The target is a Kazal domain protein from a Flavobacteriaceae bacterium, numbered from its first residue: MLVSPALLMGCTANKVIEDPCLGPAKNTPCTKEYRPVCGCDNKTYSNDCTAAAAGVKSWSPGACDEE
The starting baseline is a nanobody, also numbered straight along its chain: QVQLVESGGGLVQAGGSLRLSCAVSGRTRGIYLMGWFRQAPGKEREFVATIFWGTGTTLYADSVKGRFTISRDTAKNMVFLQMNSLKIEDTALYYCAVAPATGRYVEITVSTYRYWGQGTQVTVSS

The two are predicted to dock like this:
């Protein structure tokens, strides 16, 4: 059992959670057509099919914004 | 590239309520997490509440569960913190913060959030 990291630097409680945007990946065949979408995980996918195959639950049209 | 402006702070009696607002401007398609943190004098900045922008999923610090509610308006690029049943211990400078995308697992800590507002003061009196 690990020593609590909260005692070391006064940083985070060990609050790590799985991104609720992501479900299980699927083996969906997709076209290679490039019509990008920005997933709720803030990643650009080549098209809606590829986002869905990666397990992304929702997206918007167009590539994600650059930082 | 993203600017955050908090509002809604003030002086309130213990047991009272306040509603904080945070408006986000700039390149807002990169919003992944929005959250509220607070810092009392002499203490480290601590997590209060956060919301996943895409899914609306919320997470709260144990000290505020059942009293505070985070919500969002995606059309206006705003996040809100409804604070009920306020306690003297809630006195702090409250910061709105934004994080860009991460991987499948997310750590909820100060270093995860890239852009920060100047803060709005909440003072709870007895």
């Amino acid at each position: 059992m690990l020593v609590s990291p909260a005692l070391l630097m006064g940083c985070t409680a060990n609050k790590v959670i799985e991104d609720p945007c992501l479900g299980p990946a699927k083996n969906t065949p997709c076209t290679k057509e490039y019509r990008p979408v920005c997933g709720c995980d803030n990643k650009t996918y080549s098209n809606d099919c590829t986002a869905a195959a990666a397990g992304v639950k929702s997206w918007s049209p167009g590539a994600c914004d650059e930082e | 590239q993203v600017q955050l402006v908090e509002s809604g702070g003030g002086l309130v009696q213990a047991g009272g309520s306040l509603r904080l607002s945070c408006a986000v401007s700039g390149r807002t398609r990169g919003i992944y997490l929005m959250g509220w943190f607070r810092q009392a004098p002499g203490k480290e900045r601590e997590f209060v509440a956060t919301i996943f922008w895409g899914t609306g999923t919320t997470l709260y610090a144990d000290s505020v569960k059942g009293r505070f509610t985070i919500s969002r308006d995606t059309a206006k690029n705003m996040v809100f913190l409804q604070m009920n049943s306020l306690k003297i211990e809630d006195t702090a400078l409250y910061y709105c913060a934004v994080a860009p995308a991460t991987g499948r697992y997310v750590e909820i800590t100060v270093s995860t959030y890239r852009y920060w507002g100047q803060g709005t003061q909440v003072t709870v009196s007895s």
Every structure and effect described here is computed by a structure prediction model, and no experiment has confirmed any of it.

What happens when two neighbors in the baseline's third loop are trimmed together, Y105->S and V106->G? Predicted binding is reduced, and the baseline stays. Y105 packs on the target's E18, while V106 pairs backbone to backbone with the target's I17. The model finds no reliable placement for the mutant, so its new contacts can't be read. One possible reason is that serine and glycine offer much less surface than tyrosine and valine, though the pair can't say which mutation matters more.

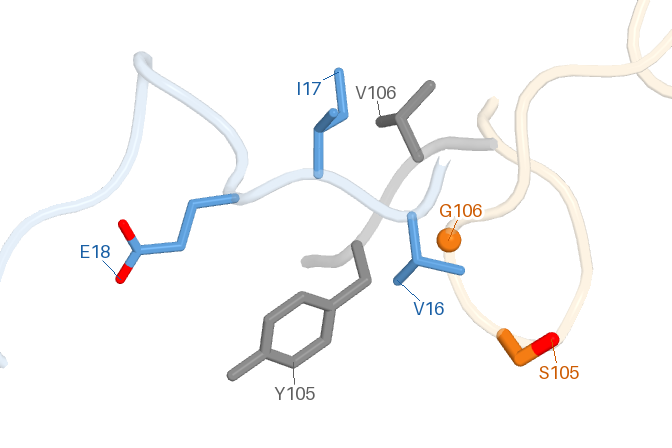
Close-up of Y105->S and V106->G near the target's V16, I17 and E18, with the old side chains gray, the new ones orange and the target's residues blue. Each close-up shows one of several predicted models, with close polar atoms joined by dashes; the description keeps to bonds found in a majority of the models.

Can the third loop take G103->N together with R114->H, near its far end? The modelled interaction gets weaker, so the baseline is kept. G103 only grazes the target's D19, and R114 has no lasting contact with the target. The contacts therefore don't explain the loss. Perhaps asparagine's added bulk is unwelcome where glycine has no side chain, but R114->H changes at the same time.

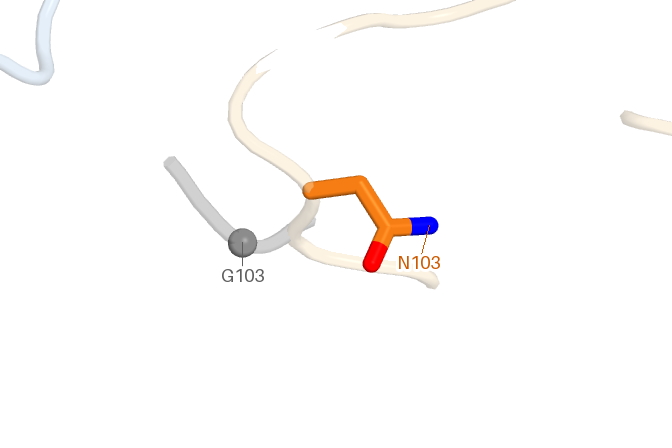
Close-up of G103->N, with no target residue close enough to be drawn.

Suppose Y32 in the first loop becomes an acid, Y32->D, while V106->I lengthens a side chain in the third. Does the mutant gain or lose? Neither: predicted binding is essentially unchanged, and the baseline stays. Y32 hydrogen bonds to the target's D19 and packs on D19, D41 and N42. D32 gives that up for a salt bridge with the target's K43, and I106 keeps the backbone pairing with I17. The whole pose also shifts, trading some contacts for others. The attraction between opposite charges at D32 and K43 may help offset the lost tyrosine contacts.

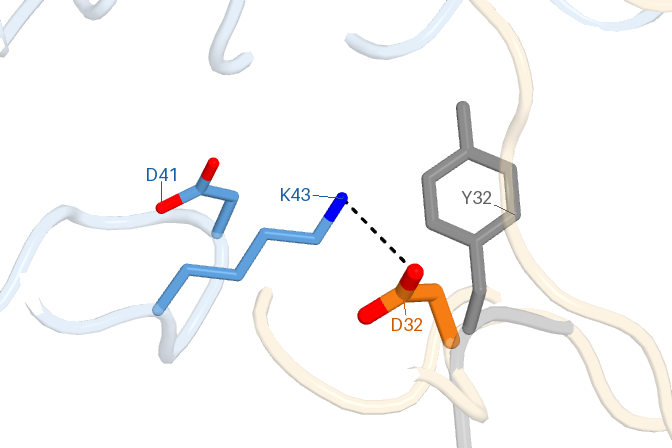
Close-up of Y32->D beside the target's D41 and K43, with the old binder laid onto the new pose.

How does the baseline respond to F52->Y in the second loop and G103->Y in the third? The mutant is less likely to bind, by the model, and isn't carried forward. F52 packs on the target's I17, D19 and P20, whereas G103 makes only a glancing contact with D19. No trustworthy pose emerges for the mutant. Tyrosine's extra hydroxyl may suit F52's greasy contacts poorly, but the large new side chain at 103 could equally be to blame.

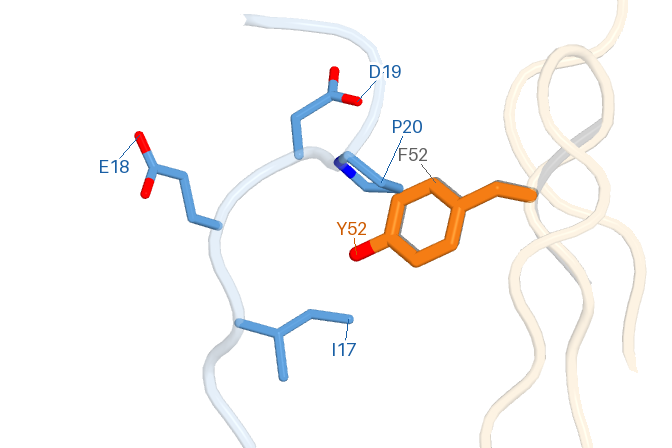
Close-up of F52->Y near the target's I17, E18, D19 and P20, with the variant laid onto the earlier design's pose.

What if two threonines are replaced, T55->V in the second loop and T102->P in the third? This combination is predicted to be damaging, so the baseline remains. T55 packs on the target's P20 and C21, and T102 lies at the edge of contact with D41. Valine is close to threonine in size but lacks its hydroxyl, while proline stiffens the backbone. Either difference might contribute, and the uncertain pose doesn't separate them.

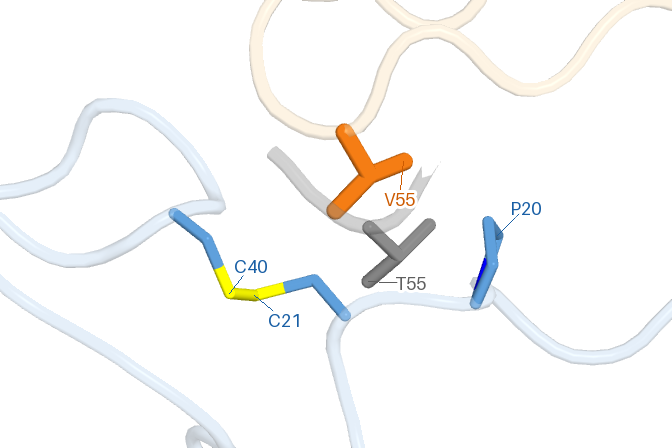
Close-up of T55->V near the target's P20, C21 and C40.

Would T102->D and G103->P, side by side in the third loop, do any better? No, predicted binding is reduced, and the baseline holds its place. Neither original residue does more than brush the target: T102 is near D41 and G103 is near D19. The mutant's placement is unclear. Putting a negative charge at 102, close to the target's acidic D41, could be unfavorable, although the rigid proline beside it is an equally live suspect.

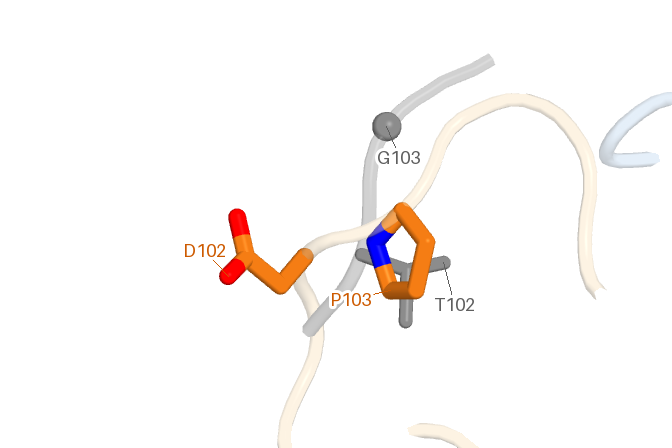
Close-up of T102->D and G103->P with the variant laid onto the earlier design's pose, and no target residue close enough to be drawn.

Two arginines face the target, one in the first loop and one in the third. Does it matter if they become R29->K and R104->H? By the model the pair is tolerated: binding is about level, and the baseline stays. R29 hydrogen bonds to S60 and to the backbone of G62 and A63, and K29 loses all of this, just reaching E66. R104 has a salt bridge with the target's E18. H104 replaces it with a hydrogen bond to E18, packs on E18, G23 and P24, and keeps the backbone pairing with D19. Histidine's ability to hydrogen bond probably preserves part of what arginine does there.

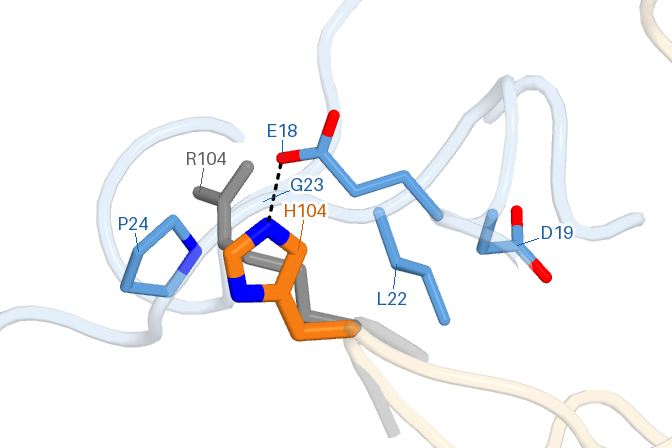
Close-up of R104->H near the target's E18, D19, L22, G23 and P24, with the old binder laid onto the new pose.

What follows from making the first loop greasier, with R27->M and Y32->L? The modelled interaction weakens, and the baseline is unchanged. R27's side chain hydrogen bonds to the backbone of the target's E66, and Y32 both hydrogen bonds to D19 and packs on D19, D41 and N42. Methionine and leucine can't make side-chain hydrogen bonds of this kind, which may be why the model no longer places the mutant with confidence.

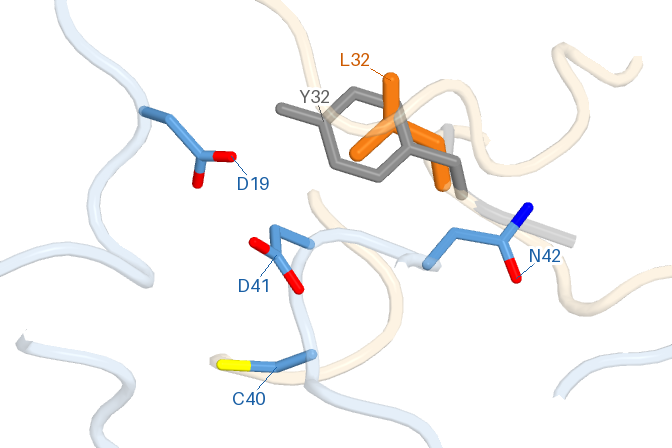
Close-up of Y32->L near the target's D19, C40, D41 and N42, with the variant laid onto the earlier design's pose.

Is F52->Y acceptable when its partner is G54->P, also in the second loop? The mutant is predicted to bind less well, so the baseline continues. F52 packs on the target's I17, D19 and P20, and G54 just skims C40 and S58. As before, F52->Y comes with a second mutation, so its own share is unknown. Proline is more rigid than glycine and could disturb the loop, but no dependable pose is available to show it.

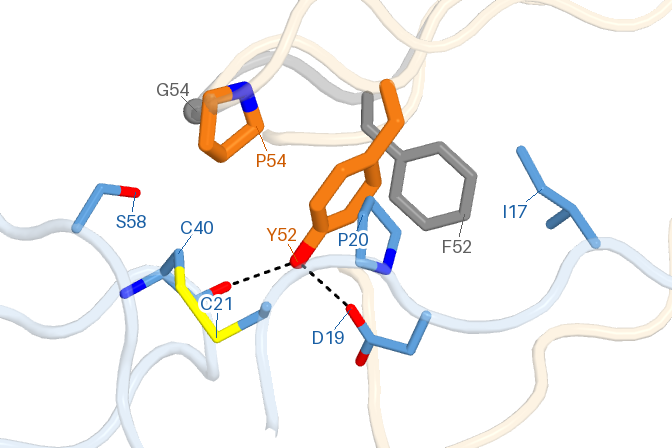
Close-up of F52->Y and G54->P near the target's I17, D19, P20, C21, C40 and S58.

In the third loop, what do Y105->S and E107->D do together? They make binding less likely, by the model, and the baseline stays. Y105 packs on the target's E18 and E107 packs on V16. Both replacements are shorter, so lost reach is a reasonable guess. The mutant has no clear pose, and neither mutation can be singled out.

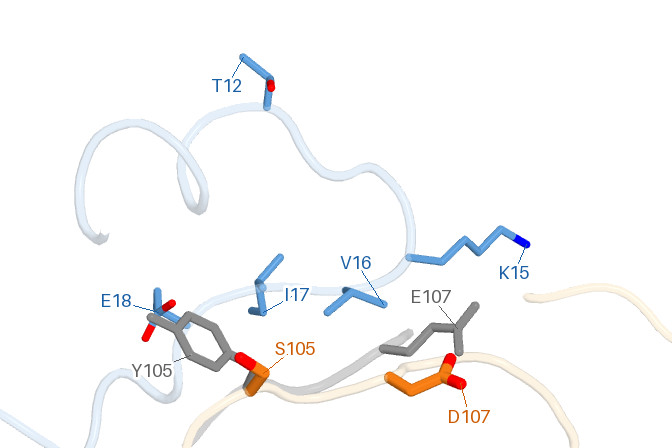
Close-up of Y105->S and E107->D near the target's T12, K15, V16, I17 and E18.

Can the second loop absorb T55->S along with L59->F? It can: the effect is predicted to be neutral, and the baseline is retained. T55 packs on the target's P20 and C21, while S55 only grazes P20 and C40. L59 packs on K15, and F59 packs on I17 instead. The pose moves, with F52 now packing on E18 and several older contacts disappearing. Phenylalanine's hydrophobic contact with I17 may help balance the thinner contact at 55.

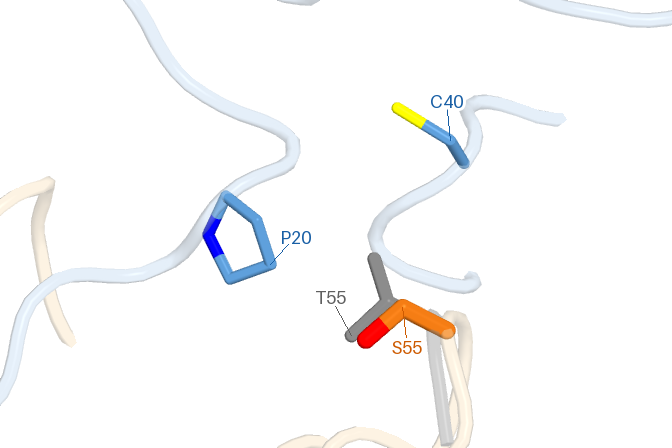
Close-up of T55->S near the target's P20 and C40, with the old binder laid onto the new pose.

How about T57->S in the second loop with R114->N in the third? Predicted binding is reduced, leaving the baseline in place. T57 packs on the target's P20, and serine lacks the methyl group that threonine could offer to that contact. That is only a candidate reason, since R114 changes too, despite having no steady contact of its own.

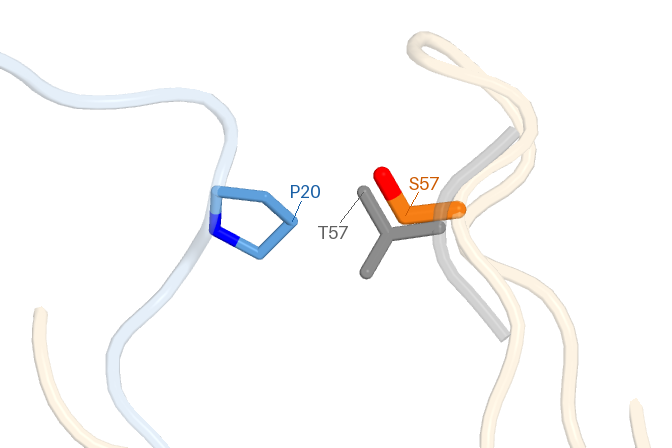
Close-up of T57->S near the target's P20.

What if Y32->G strips the first loop of its tyrosine while P100->S alters the start of the third? Surprisingly little happens: predicted binding is unchanged, and the baseline stays. G32 barely meets N42, so the tyrosine's hydrogen bond to D19 and its packing are gone. S100, however, hydrogen bonds to the target's E67, packs on it, and bonds through its backbone to N42. These new polar contacts plausibly compensate.

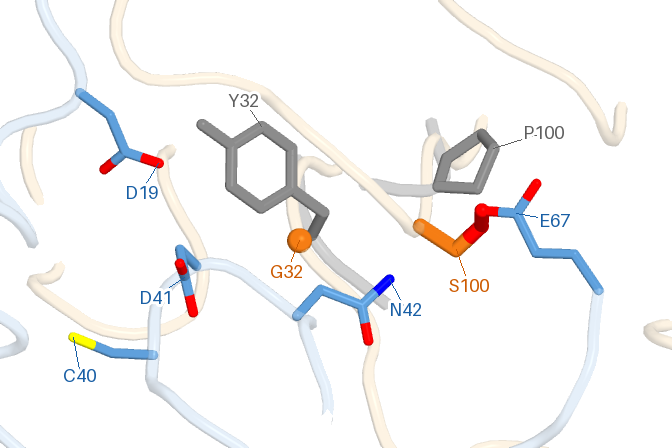
Close-up of Y32->G and P100->S near the target's D19, C40, D41, N42 and E67.

Does the third loop accept a larger A101->L beside R104->H? The mutant is predicted to be damaging and is set aside. A101 packs on the target's N42, and R104 holds E18 by a salt bridge, packs on E18 and L22, and pairs with D19 through the backbone. R104->H is tolerated earlier alongside R29->K, so leucine's bulk at 101 is a reasonable suspect, though not an isolated one.

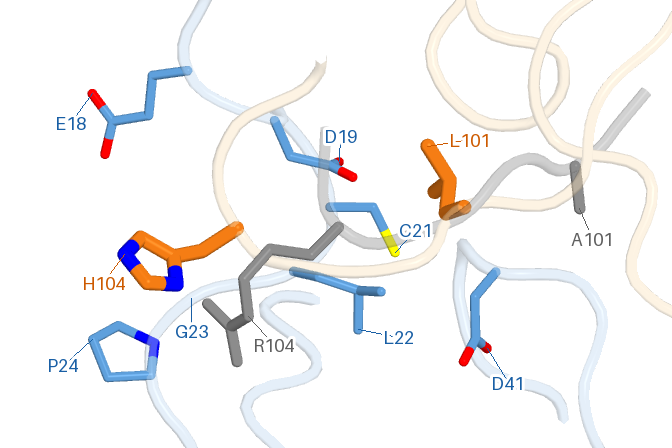
Close-up of A101->L and R104->H near the target's E18, D19, C21, L22, G23, P24 and D41.

What is the effect of G54->D in the second loop plus Y105->W in the third? The modelled interaction becomes weaker, and the baseline is kept. G54 sits lightly against C40 and S58, and Y105 packs on E18. Tryptophan remains aromatic, so keeping an aromatic ring at 105 doesn't rescue this pair. Aspartate brings both charge and bulk to a position that had neither, which may count against it.

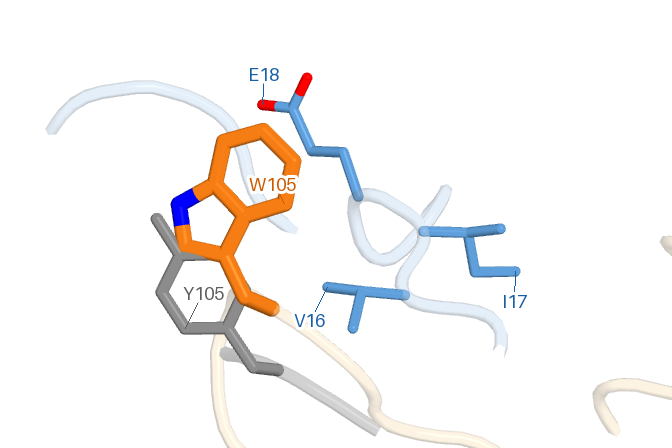
Close-up of Y105->W near the target's V16, I17 and E18.

Now take two small trims, T57->A in the second loop and A101->G in the third. Where do they lead? Predicted binding is greatly improved, and this mutant becomes the new baseline. A57 still packs on the target's P20. G101 exchanges alanine's packing on N42 for a hydrogen bond from its own backbone to N42, and the neighboring T102 side chain gains a hydrogen bond to the backbone of D41. Glycine's lack of a side chain may let the loop sit closer, but the two mutations aren't tested apart.

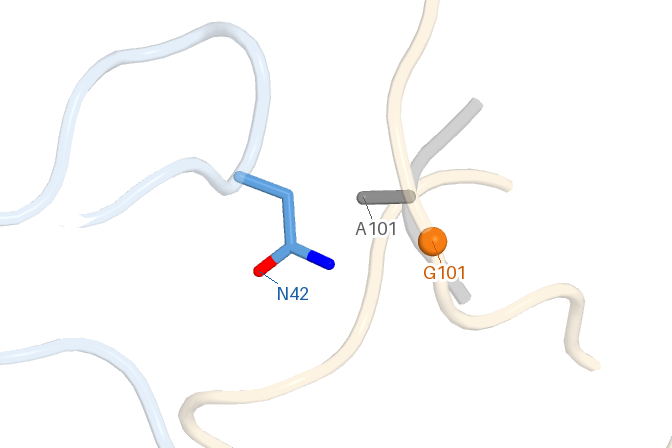
Close-up of A101->G near the target's N42, with the old binder laid onto the new pose.

On this baseline, what do R29->I in the first loop and Y105->T in the third bring? The pair is predicted to be advantageous, and it is carried forward as the baseline. The contacts don't readily explain why. R29 has several hydrogen bonds around G62, A63 and D65, yet I29 only brushes D65, E66 and E67. T105 still packs on E18, although R104 loses its salt bridge there. In return, T28 packs on D65, G30 pairs with E66 through the backbone, and L59 packs on I17.

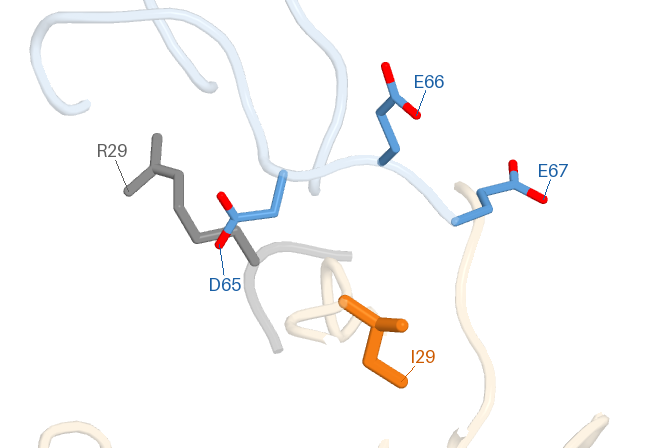
Close-up of R29->I near the target's D65, E66 and E67, with the old binder laid onto the new pose.

Can the same two regions be adjusted again, with A57->V and T102->G? Predicted binding is unchanged, so the baseline stands. V57 packs on P20 just as A57 does. G102 loses the hydrogen bond to D41's backbone and most of the contact with K43. The backbone hydrogen bond to N42 passes from G101 to P100, which may soften the loss.

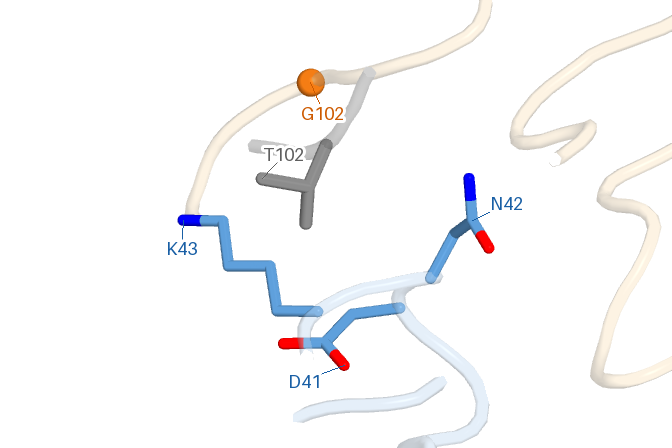
Close-up of T102->G near the target's D41, N42 and K43.

The best design overall carries T57->A, A101->G, R29->I and Y105->T, and is predicted to bind far better than the starting nanobody: QVQLVESGGGLVQAGGSLRLSCAVSGRTIGIYLMGWFRQAPGKEREFVATIFWGTGATLYADSVKGRFTISRDTAKNMVFLQMNSLKIEDTALYYCAVAPGTGRTVEITVSTYRYWGQGTQVTVSS

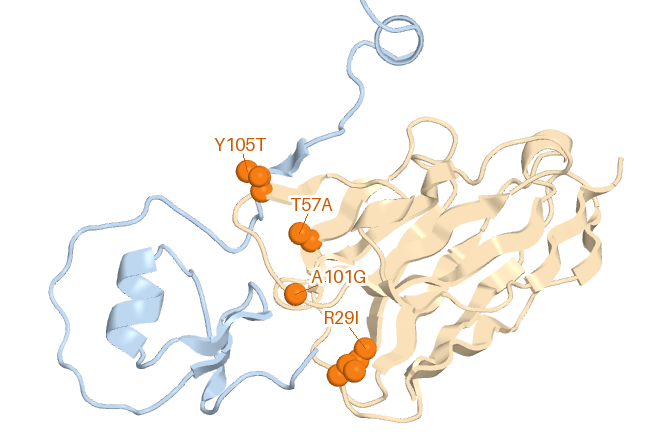
The whole final complex, with the target pale blue, the binder pale orange, and the side chains that differ from the start shown as orange spheres.

What, then, does this target want from a binder? The predictions favor a third loop that runs along the target's edge, with the backbones of R104, V106 and I108 pairing with D19, I17 and K15. Valine or isoleucine suits 106, while glycine appears there only in a weakened pair. At 101, glycine belongs to the strongest gain and leucine to a loss, so small looks safer. At 105, threonine is in an improved pair, whereas serine and tryptophan appear only in weakened ones.

In the second loop, a hydrophobic F52 against D19 and P20 is worth keeping, since both pairs containing tyrosine there lose. Position 57 wants a compact side chain against P20: alanine and valine both serve, and serine is doubtful. In the first loop, 32 is flexible. Tyrosine, aspartate and glycine all pass, given their partners, but leucine sits in a losing pair.

The target's tail is acidic, and in the final model R27 hydrogen bonds to E67's backbone while R114 forms a salt bridge with E67. Positive charge suits that area, yet R29 proves dispensable. The changes to avoid are those at G54 and G103, because every pair that replaces either glycine is predicted to weaken binding, even though partner mutations leave the exact blame open.